Q: The target is alpha-ribazole phosphatase from Sphingomonas, or possibly one domain of it: MSGIVLHLLRHGITEADGRLIGRTDAQPLAEGVDACVARANGLAVDAVVSSDRARSAVPARQIAAALSLEAGEDPRWRELDFGAWDGLSFDAIDAEALAAFQAEPARHVPPGGETWPALVARVGDAIDAIDRPTLVVTHGGAMRAALASLCTFDFPHLWNIALPHAALLSLRVWPGTPRVGQIIGLVT

The starting design is a 64-residue minibinder: LPDDTDFSGLSDDERDYFFVYFMREFLEVREEYGSDSPEFKRLTRLFAKFKKKNSDYVIRTFLN

Where does it sit?

A: Its two helices cover the target's Phe90, a helical stretch from Ala95 to Ala103, and a patch around Pro156 and Trp159. Its connecting loop meets target Glu104 and Arg107, and its tail reaches target Arg10 and Leu20. All structures and outcomes here are computed rather than measured.

Q: Binder Lys51 lies against target Leu98, Ala99 and Gln102, hydrogen-bonding to the last. Would weaker binding be expected with p.Lys51Leu?

A: No, far better binding is predicted, and this becomes the parent, the design that further changes build on. Leucine gives up target Gln102, keeps Leu98 and Ala99, and adds Phe90. This greasy patch probably prefers a hydrocarbon to a charge.

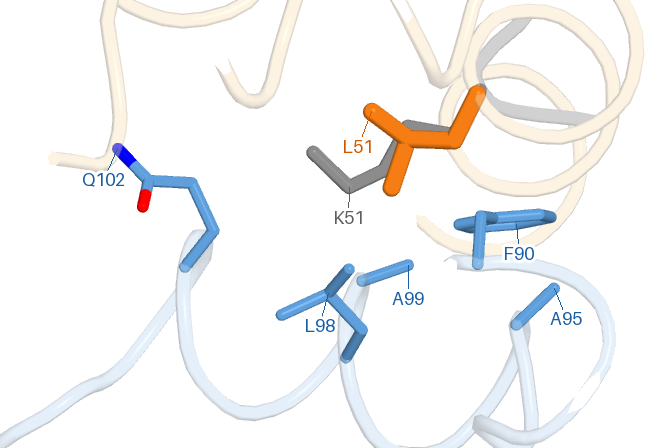
The p.Lys51Leu change, old side chain gray and new orange, with target Phe90, Ala95, Leu98, Ala99 and Gln102 in blue. Each close-up shows one of several predicted models, with close polar atoms joined by dashes; only those that persist from model to model count as bonds in the text.

Q: Binder Phe26 rests on target Ala103. Is the effect of p.Phe26Leu on predicted affinity positive, negative or null?

A: Negative, so the parent stays. Leucine still reaches Ala103, but binder Ser35 and Thr44 lose contacts. The ring may help seat the binder.

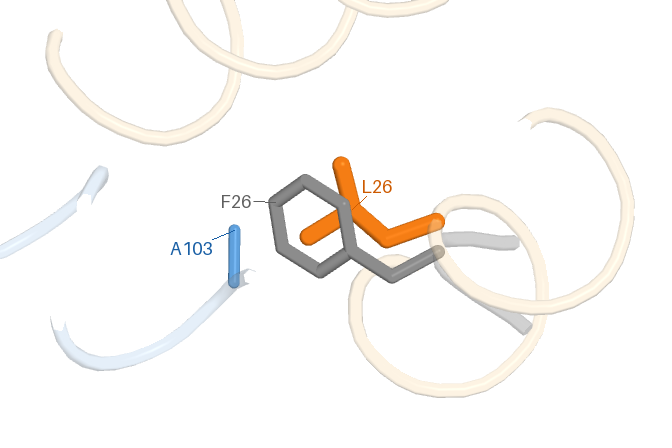
The p.Phe26Leu change beside target Ala103.

Q: Binder Phe40 touches target Ala103 and Glu104, while binder Phe47 touches Ala99 and Gln102. Does p.Phe40Tyr/p.Phe47Lys improve predicted binding?

A: No, it makes it far worse. Tyrosine hydrogen-bonds to the target's Ala103 backbone and lysine to Gln102, but binder Leu51 loses target Phe90. Burying polar groups may cost more than those bonds repay, though neither change is isolated.

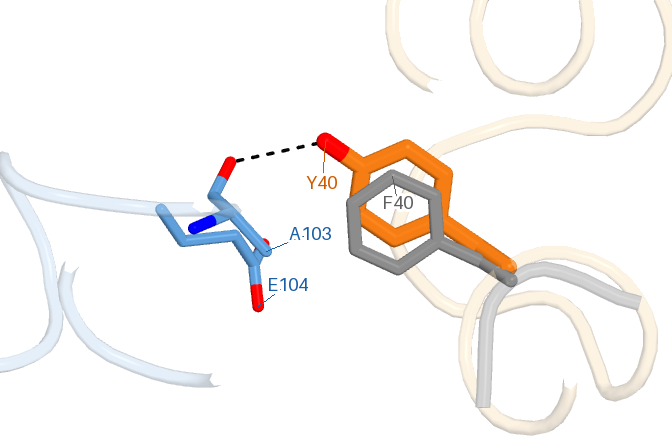
The p.Phe40Tyr change with target Ala103 and Glu104.

Q: In the parent, binder Phe62 leans on target Trp159. Should one expect p.Phe62Met to bind less well?

A: No, comparable binding is expected, and the parent stays. Methionine only grazes target Arg144 and Trp159, suggesting that the ring's contact matters little.

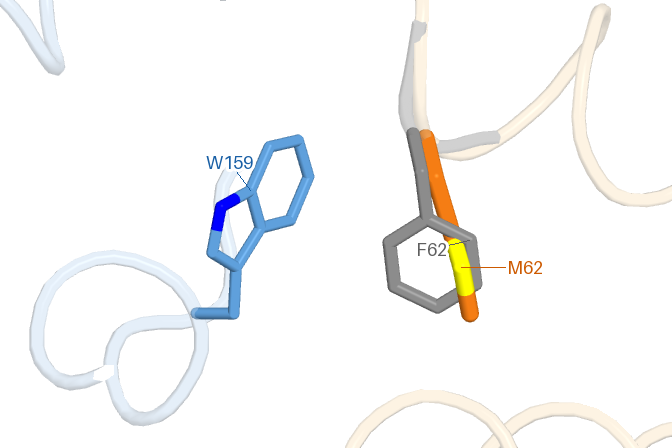
The p.Phe62Met change beside target Trp159.

Q: Binder Ser35 hydrogen-bonds to target Glu104 and Arg107, and binder Asp56 skims Gly18. What is the effect of p.Ser35Gly/p.Asp56Glu on computed affinity?

A: Essentially null, so neither is kept. Glycine gives up both bonds, and glutamate remains at the fringe of target Gly18. Those loop bonds seem dispensable, perhaps because water can replace them.

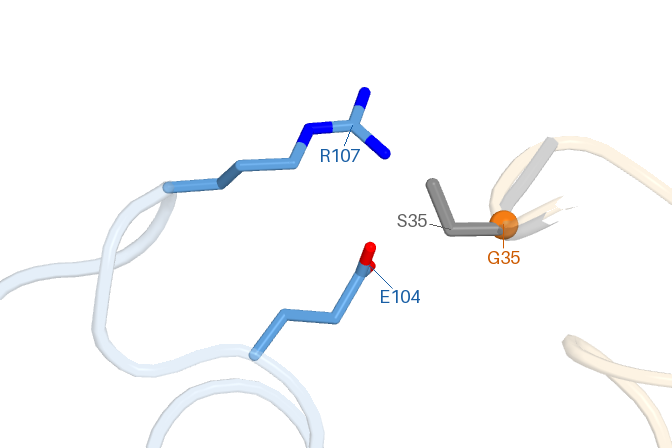
The p.Ser35Gly change with target Glu104 and Arg107.

Q: Binder Phe40 meets target Ala103 and Glu104, and binder Thr44 meets Ala99 and Ala100. Does p.Phe40Met/p.Thr44Ile improve modelled binding?

A: Yes, and both pass into the new parent. Isoleucine spans target Ala99, Ala100 and Ala103, while methionine hardly reaches Glu104. A fully nonpolar side chain plausibly suits the alanine methyls, but this step cannot divide the credit.

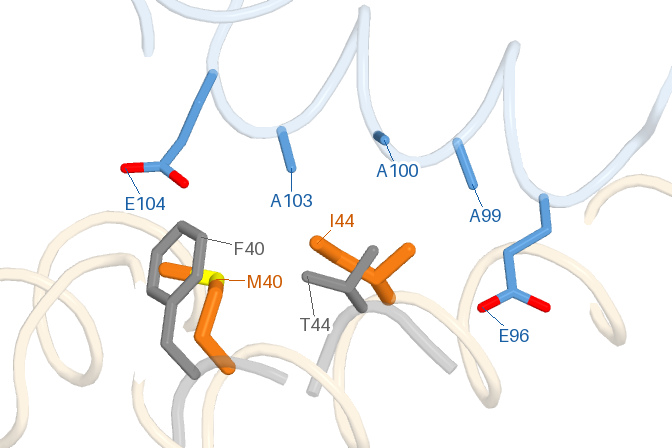
The p.Phe40Met/p.Thr44Ile changes with target Glu96, Ala99, Ala100, Ala103 and Glu104.

Q: Binder Arg45 brushes target Glu96, and binder Lys52 lies across Phe90 and Ala95. Is weaker binding predicted for p.Arg45Tyr/p.Lys52Phe?

A: Yes, weaker binding is predicted, so the pair is dropped. Tyrosine stays peripheral, and phenylalanine keeps target Phe90 but loses Ala95. A rigid ring may fit there less well than a flexible chain, though either change could be responsible.

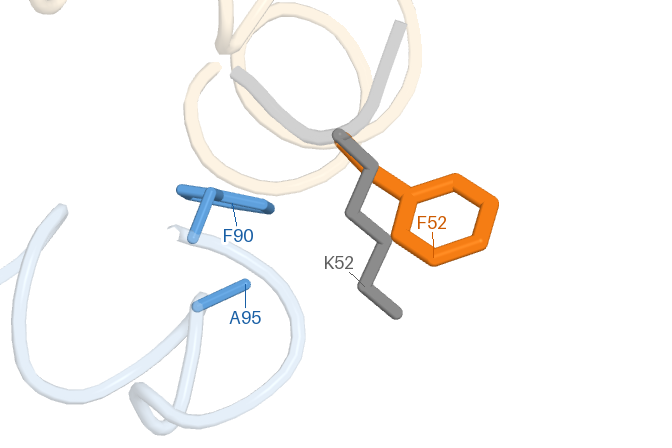
The p.Lys52Phe change with target Phe90 and Ala95.

Q: Binder Leu63 nestles against target Leu20 and Leu98. Is the predicted effect of p.Leu63Val positive, negative or null?

A: Negative. Valine keeps target Leu20 but trades Leu98 for Phe82. Binder Ile59 also loses target Leu20, and binder Glu31 nears the like-charged target Asp154. The shorter side chain may shift how the binder sits.

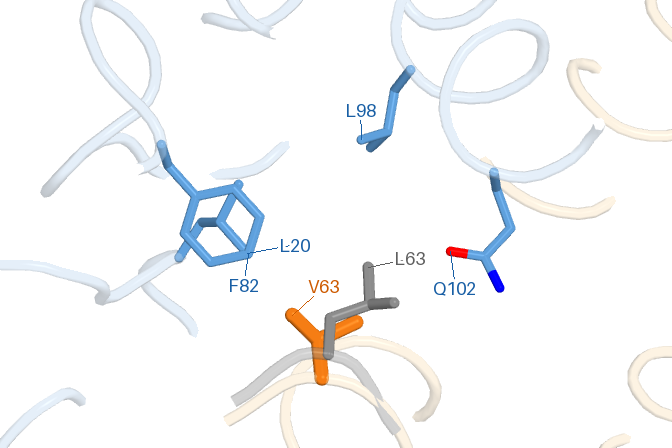
The p.Leu63Val change among target Leu20, Phe82, Leu98 and Gln102.

Q: Binder Leu27 touches target Pro156 and His157, and binder Arg30 forms a salt bridge with Asp154. Does p.Leu27Lys/p.Arg30Lys improve modelled binding?

A: No, it is predicted to be roughly neutral and is not kept. Lys27 retains both contacts, probably through its hydrocarbon stem. Lys30 loses the bridge and only skims target Glu104, so that bridge appears nonessential.

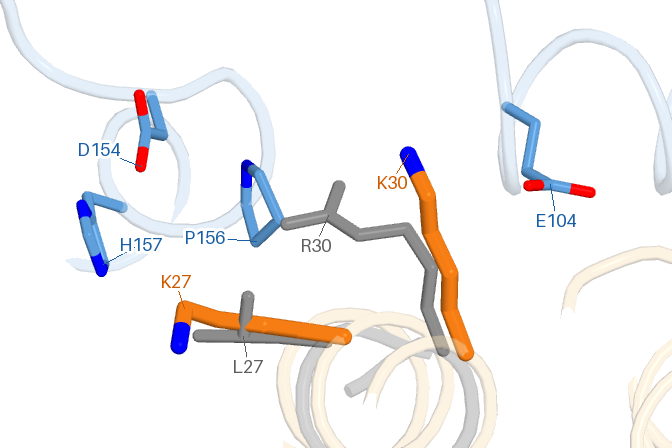
The p.Leu27Lys/p.Arg30Lys changes with target Glu104, Asp154, Pro156 and His157.

Q: Returning to binder Phe26, on target Ala103, would p.Phe26Trp be expected to bind less well than the parent?

A: Yes, weaker binding is expected. Tryptophan adds target Gln102, but binder Ile44 loses target Ala103, perhaps through crowding. With leucine also worse, phenylalanine seems the best-fitting size of the three.

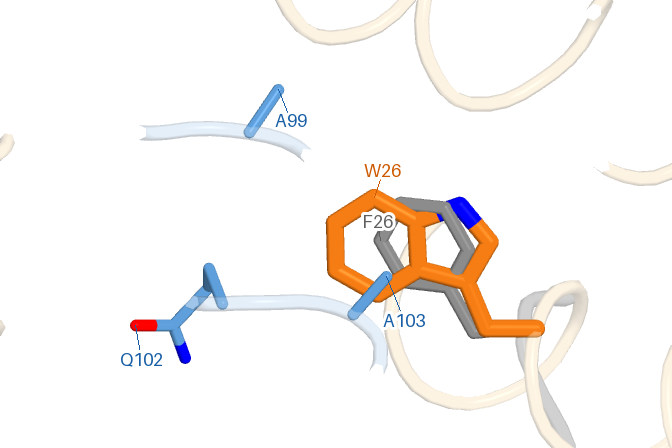
The p.Phe26Trp change with target Ala99, Gln102 and Ala103.

Q: Binder Leu51 contacts target Phe90, Leu98 and Ala99, and the backbone of binder Arg60 hydrogen-bonds to target Arg10. How does p.Leu51Phe/p.Arg60Ala affect predicted affinity?

A: The effect is about null, and the parent stays. Phenylalanine holds the same patch and adds target Gln102, while alanine preserves the backbone bond. Position 51 apparently accepts either large hydrophobic residue.

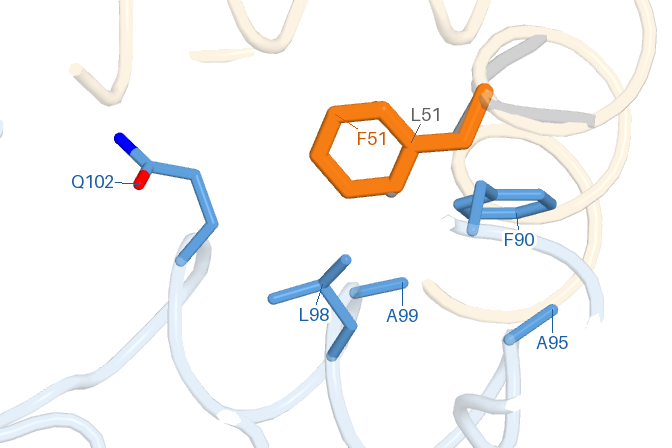
The p.Leu51Phe change with target Phe90, Ala95, Leu98, Ala99 and Gln102.

Q: Binder Ala48 sits on target Ala95 and Glu96, next to the patch that binder Leu51 covers. Does p.Ala48Gln/p.Leu51Ser improve computed binding?

A: No, it worsens it. Glutamine keeps alanine's partners, but serine reaches only target Phe90. Uncovering target Leu98 and Ala99 is the likely cost, consistent with the other residues at 51, although glutamine may contribute.

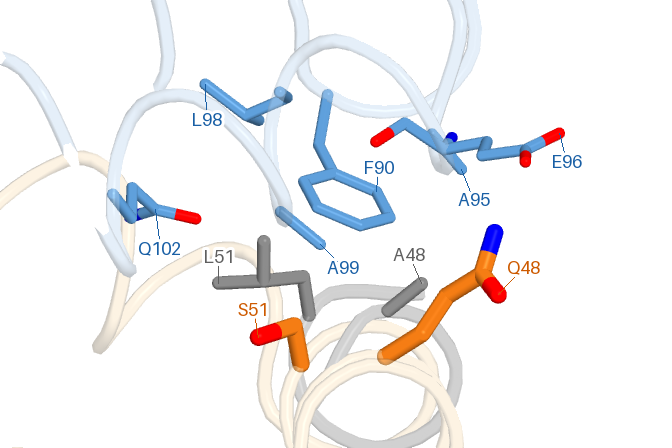
The p.Ala48Gln/p.Leu51Ser changes with target Phe90, Ala95, Glu96, Leu98, Ala99 and Gln102.

Q: Binder Phe19 presses on target Gln102 and Trp159, and binder Lys52 on Phe90 and Ala95. Would weaker binding be expected with p.Phe19Asn/p.Lys52Phe?

A: Yes, that is the prediction. Asparagine hydrogen-bonds to target Gln102 but leaves Trp159, and the new phenylalanine scarcely reaches either of lysine's partners. Lost nonpolar contact at either position could explain it.

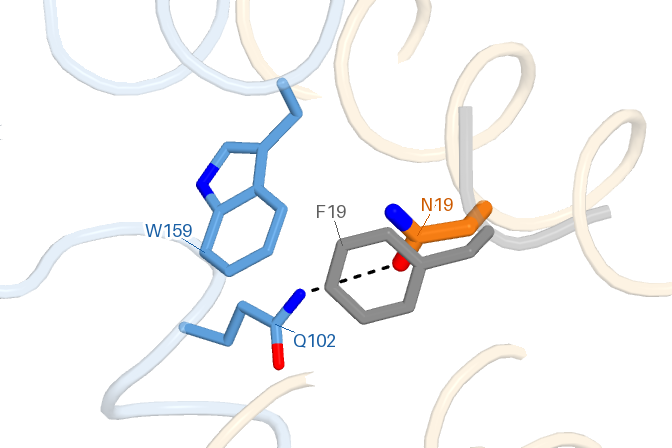
The p.Phe19Asn change with target Gln102 and Trp159.

Q: Binder Ile44 covers target Ala99, Ala100 and Ala103. Is the modelled effect of p.Ile44Asn positive, negative or null?

A: Negative. Asparagine hydrogen-bonds to the target backbone at Glu96 and Ala100 and still touches Ala99 and Ala100, but loses Ala103. As a lone change, it suggests that nonpolar coverage is worth more here than added hydrogen bonds.

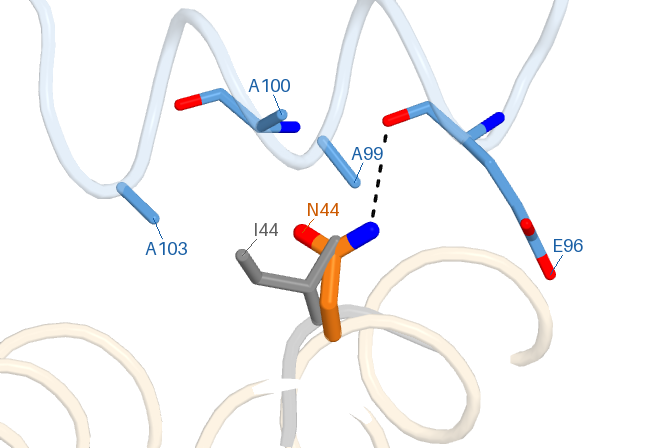
The p.Ile44Asn change with target Glu96, Ala99, Ala100 and Ala103.

Q: Binder Arg60 bonds through its backbone to target Arg10. Does p.Arg60Leu improve predicted binding?

A: No, it is roughly neutral, and arginine stays. Leucine makes the same bond, as alanine does, which is probably why the side chain matters little.

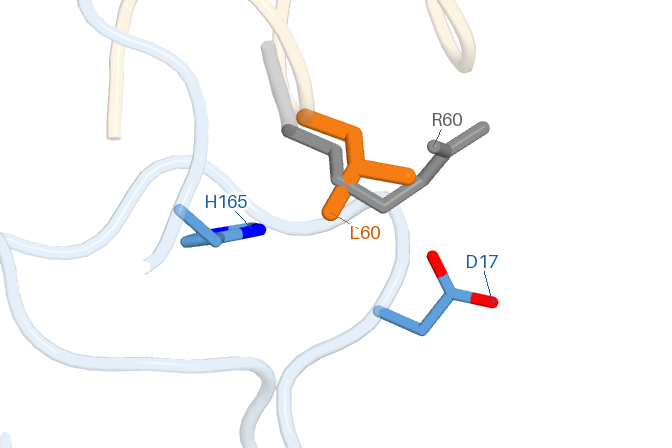
The p.Arg60Leu change with target Asp17 and His165.

Q: With binder Lys52 lying on target Phe90 and Ala95, should one expect p.Lys52Arg to weaken binding?

A: No, comparable binding is expected, and lysine stays. Arginine keeps both contacts, presumably because it offers a similarly long, flexible stem.

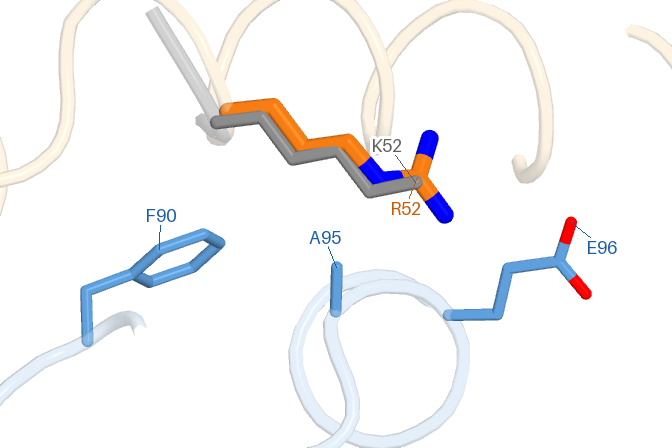
The p.Lys52Arg change with target Phe90, Ala95 and Glu96.

Q: Binder Val20 just reaches target Trp159 and Asn160, and binder Ser55 touches Phe90. Which way does p.Val20Met/p.Ser55Asn move predicted affinity, if at all?

A: Downward, so the parent stands. Methionine settles against target Trp159 and Asn160, and asparagine adds a hydrogen bond to target Asp91. However, binder Phe19, Ile59 and Arg60 lose target Gln102, Leu20 and Arg10, respectively. Extra bulk at either position may displace existing contacts.

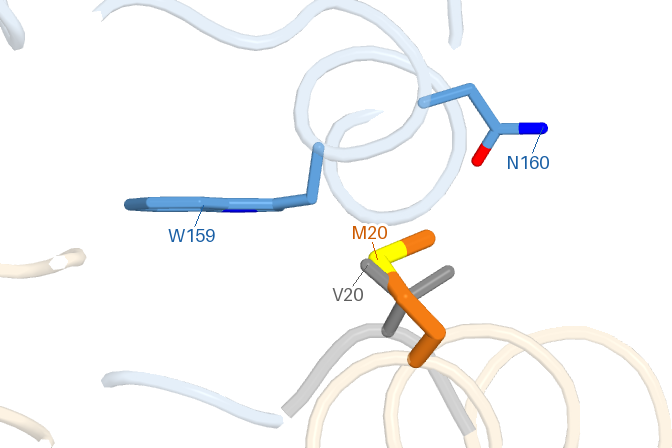
The p.Val20Met change with target Trp159 and Asn160.

Q: Which design comes out best overall?

A: The one carrying p.Phe40Met/p.Thr44Ile/p.Lys51Leu. It is predicted to bind far better than the start, with a confidently modelled interface.

Its sequence is: LPDDTDFSGLSDDERDYFFVYFMREFLEVREEYGSDSPEMKRLIRLFAKFLKKNSDYVIRTFLN

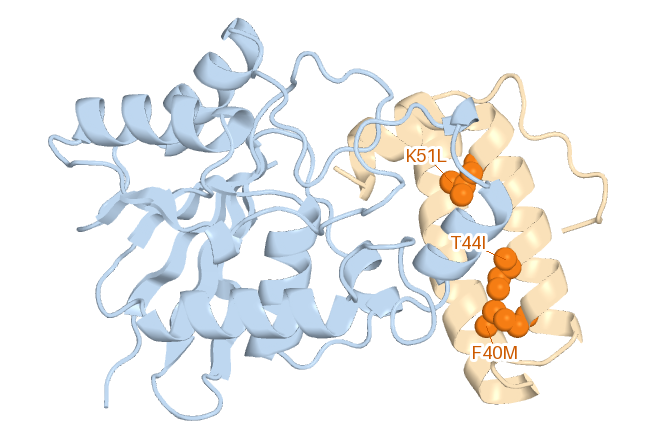
The final complex, target pale blue and binder pale orange, with side chains that differ from the start as orange spheres.

Q: What does this target want from a binder?

A: The predictions chiefly favor nonpolar coverage: leucine or phenylalanine at binder position 51 against target Phe90, Leu98 and Ala99, and isoleucine at 44 across target Ala99, Ala100 and Ala103. They also favor keeping binder Phe26 on target Ala103, and binder Leu63 against target Leu20 and Leu98. Less certainly, since the losses come from paired changes, they favor the binder's rings at 19 and 47, a flexible lysine or arginine at 52, and small residues at 20 and 55. Binder positions 27, 30, 35, 56, 60 and 62 tolerate the replacements tried.

The predictions argue against polar or charged side chains at 44, 51 and probably 47, against resizing the ring at 26, and against shortening 63. On this surface, a new hydrogen bond is not expected to make up for lost hydrophobic contact.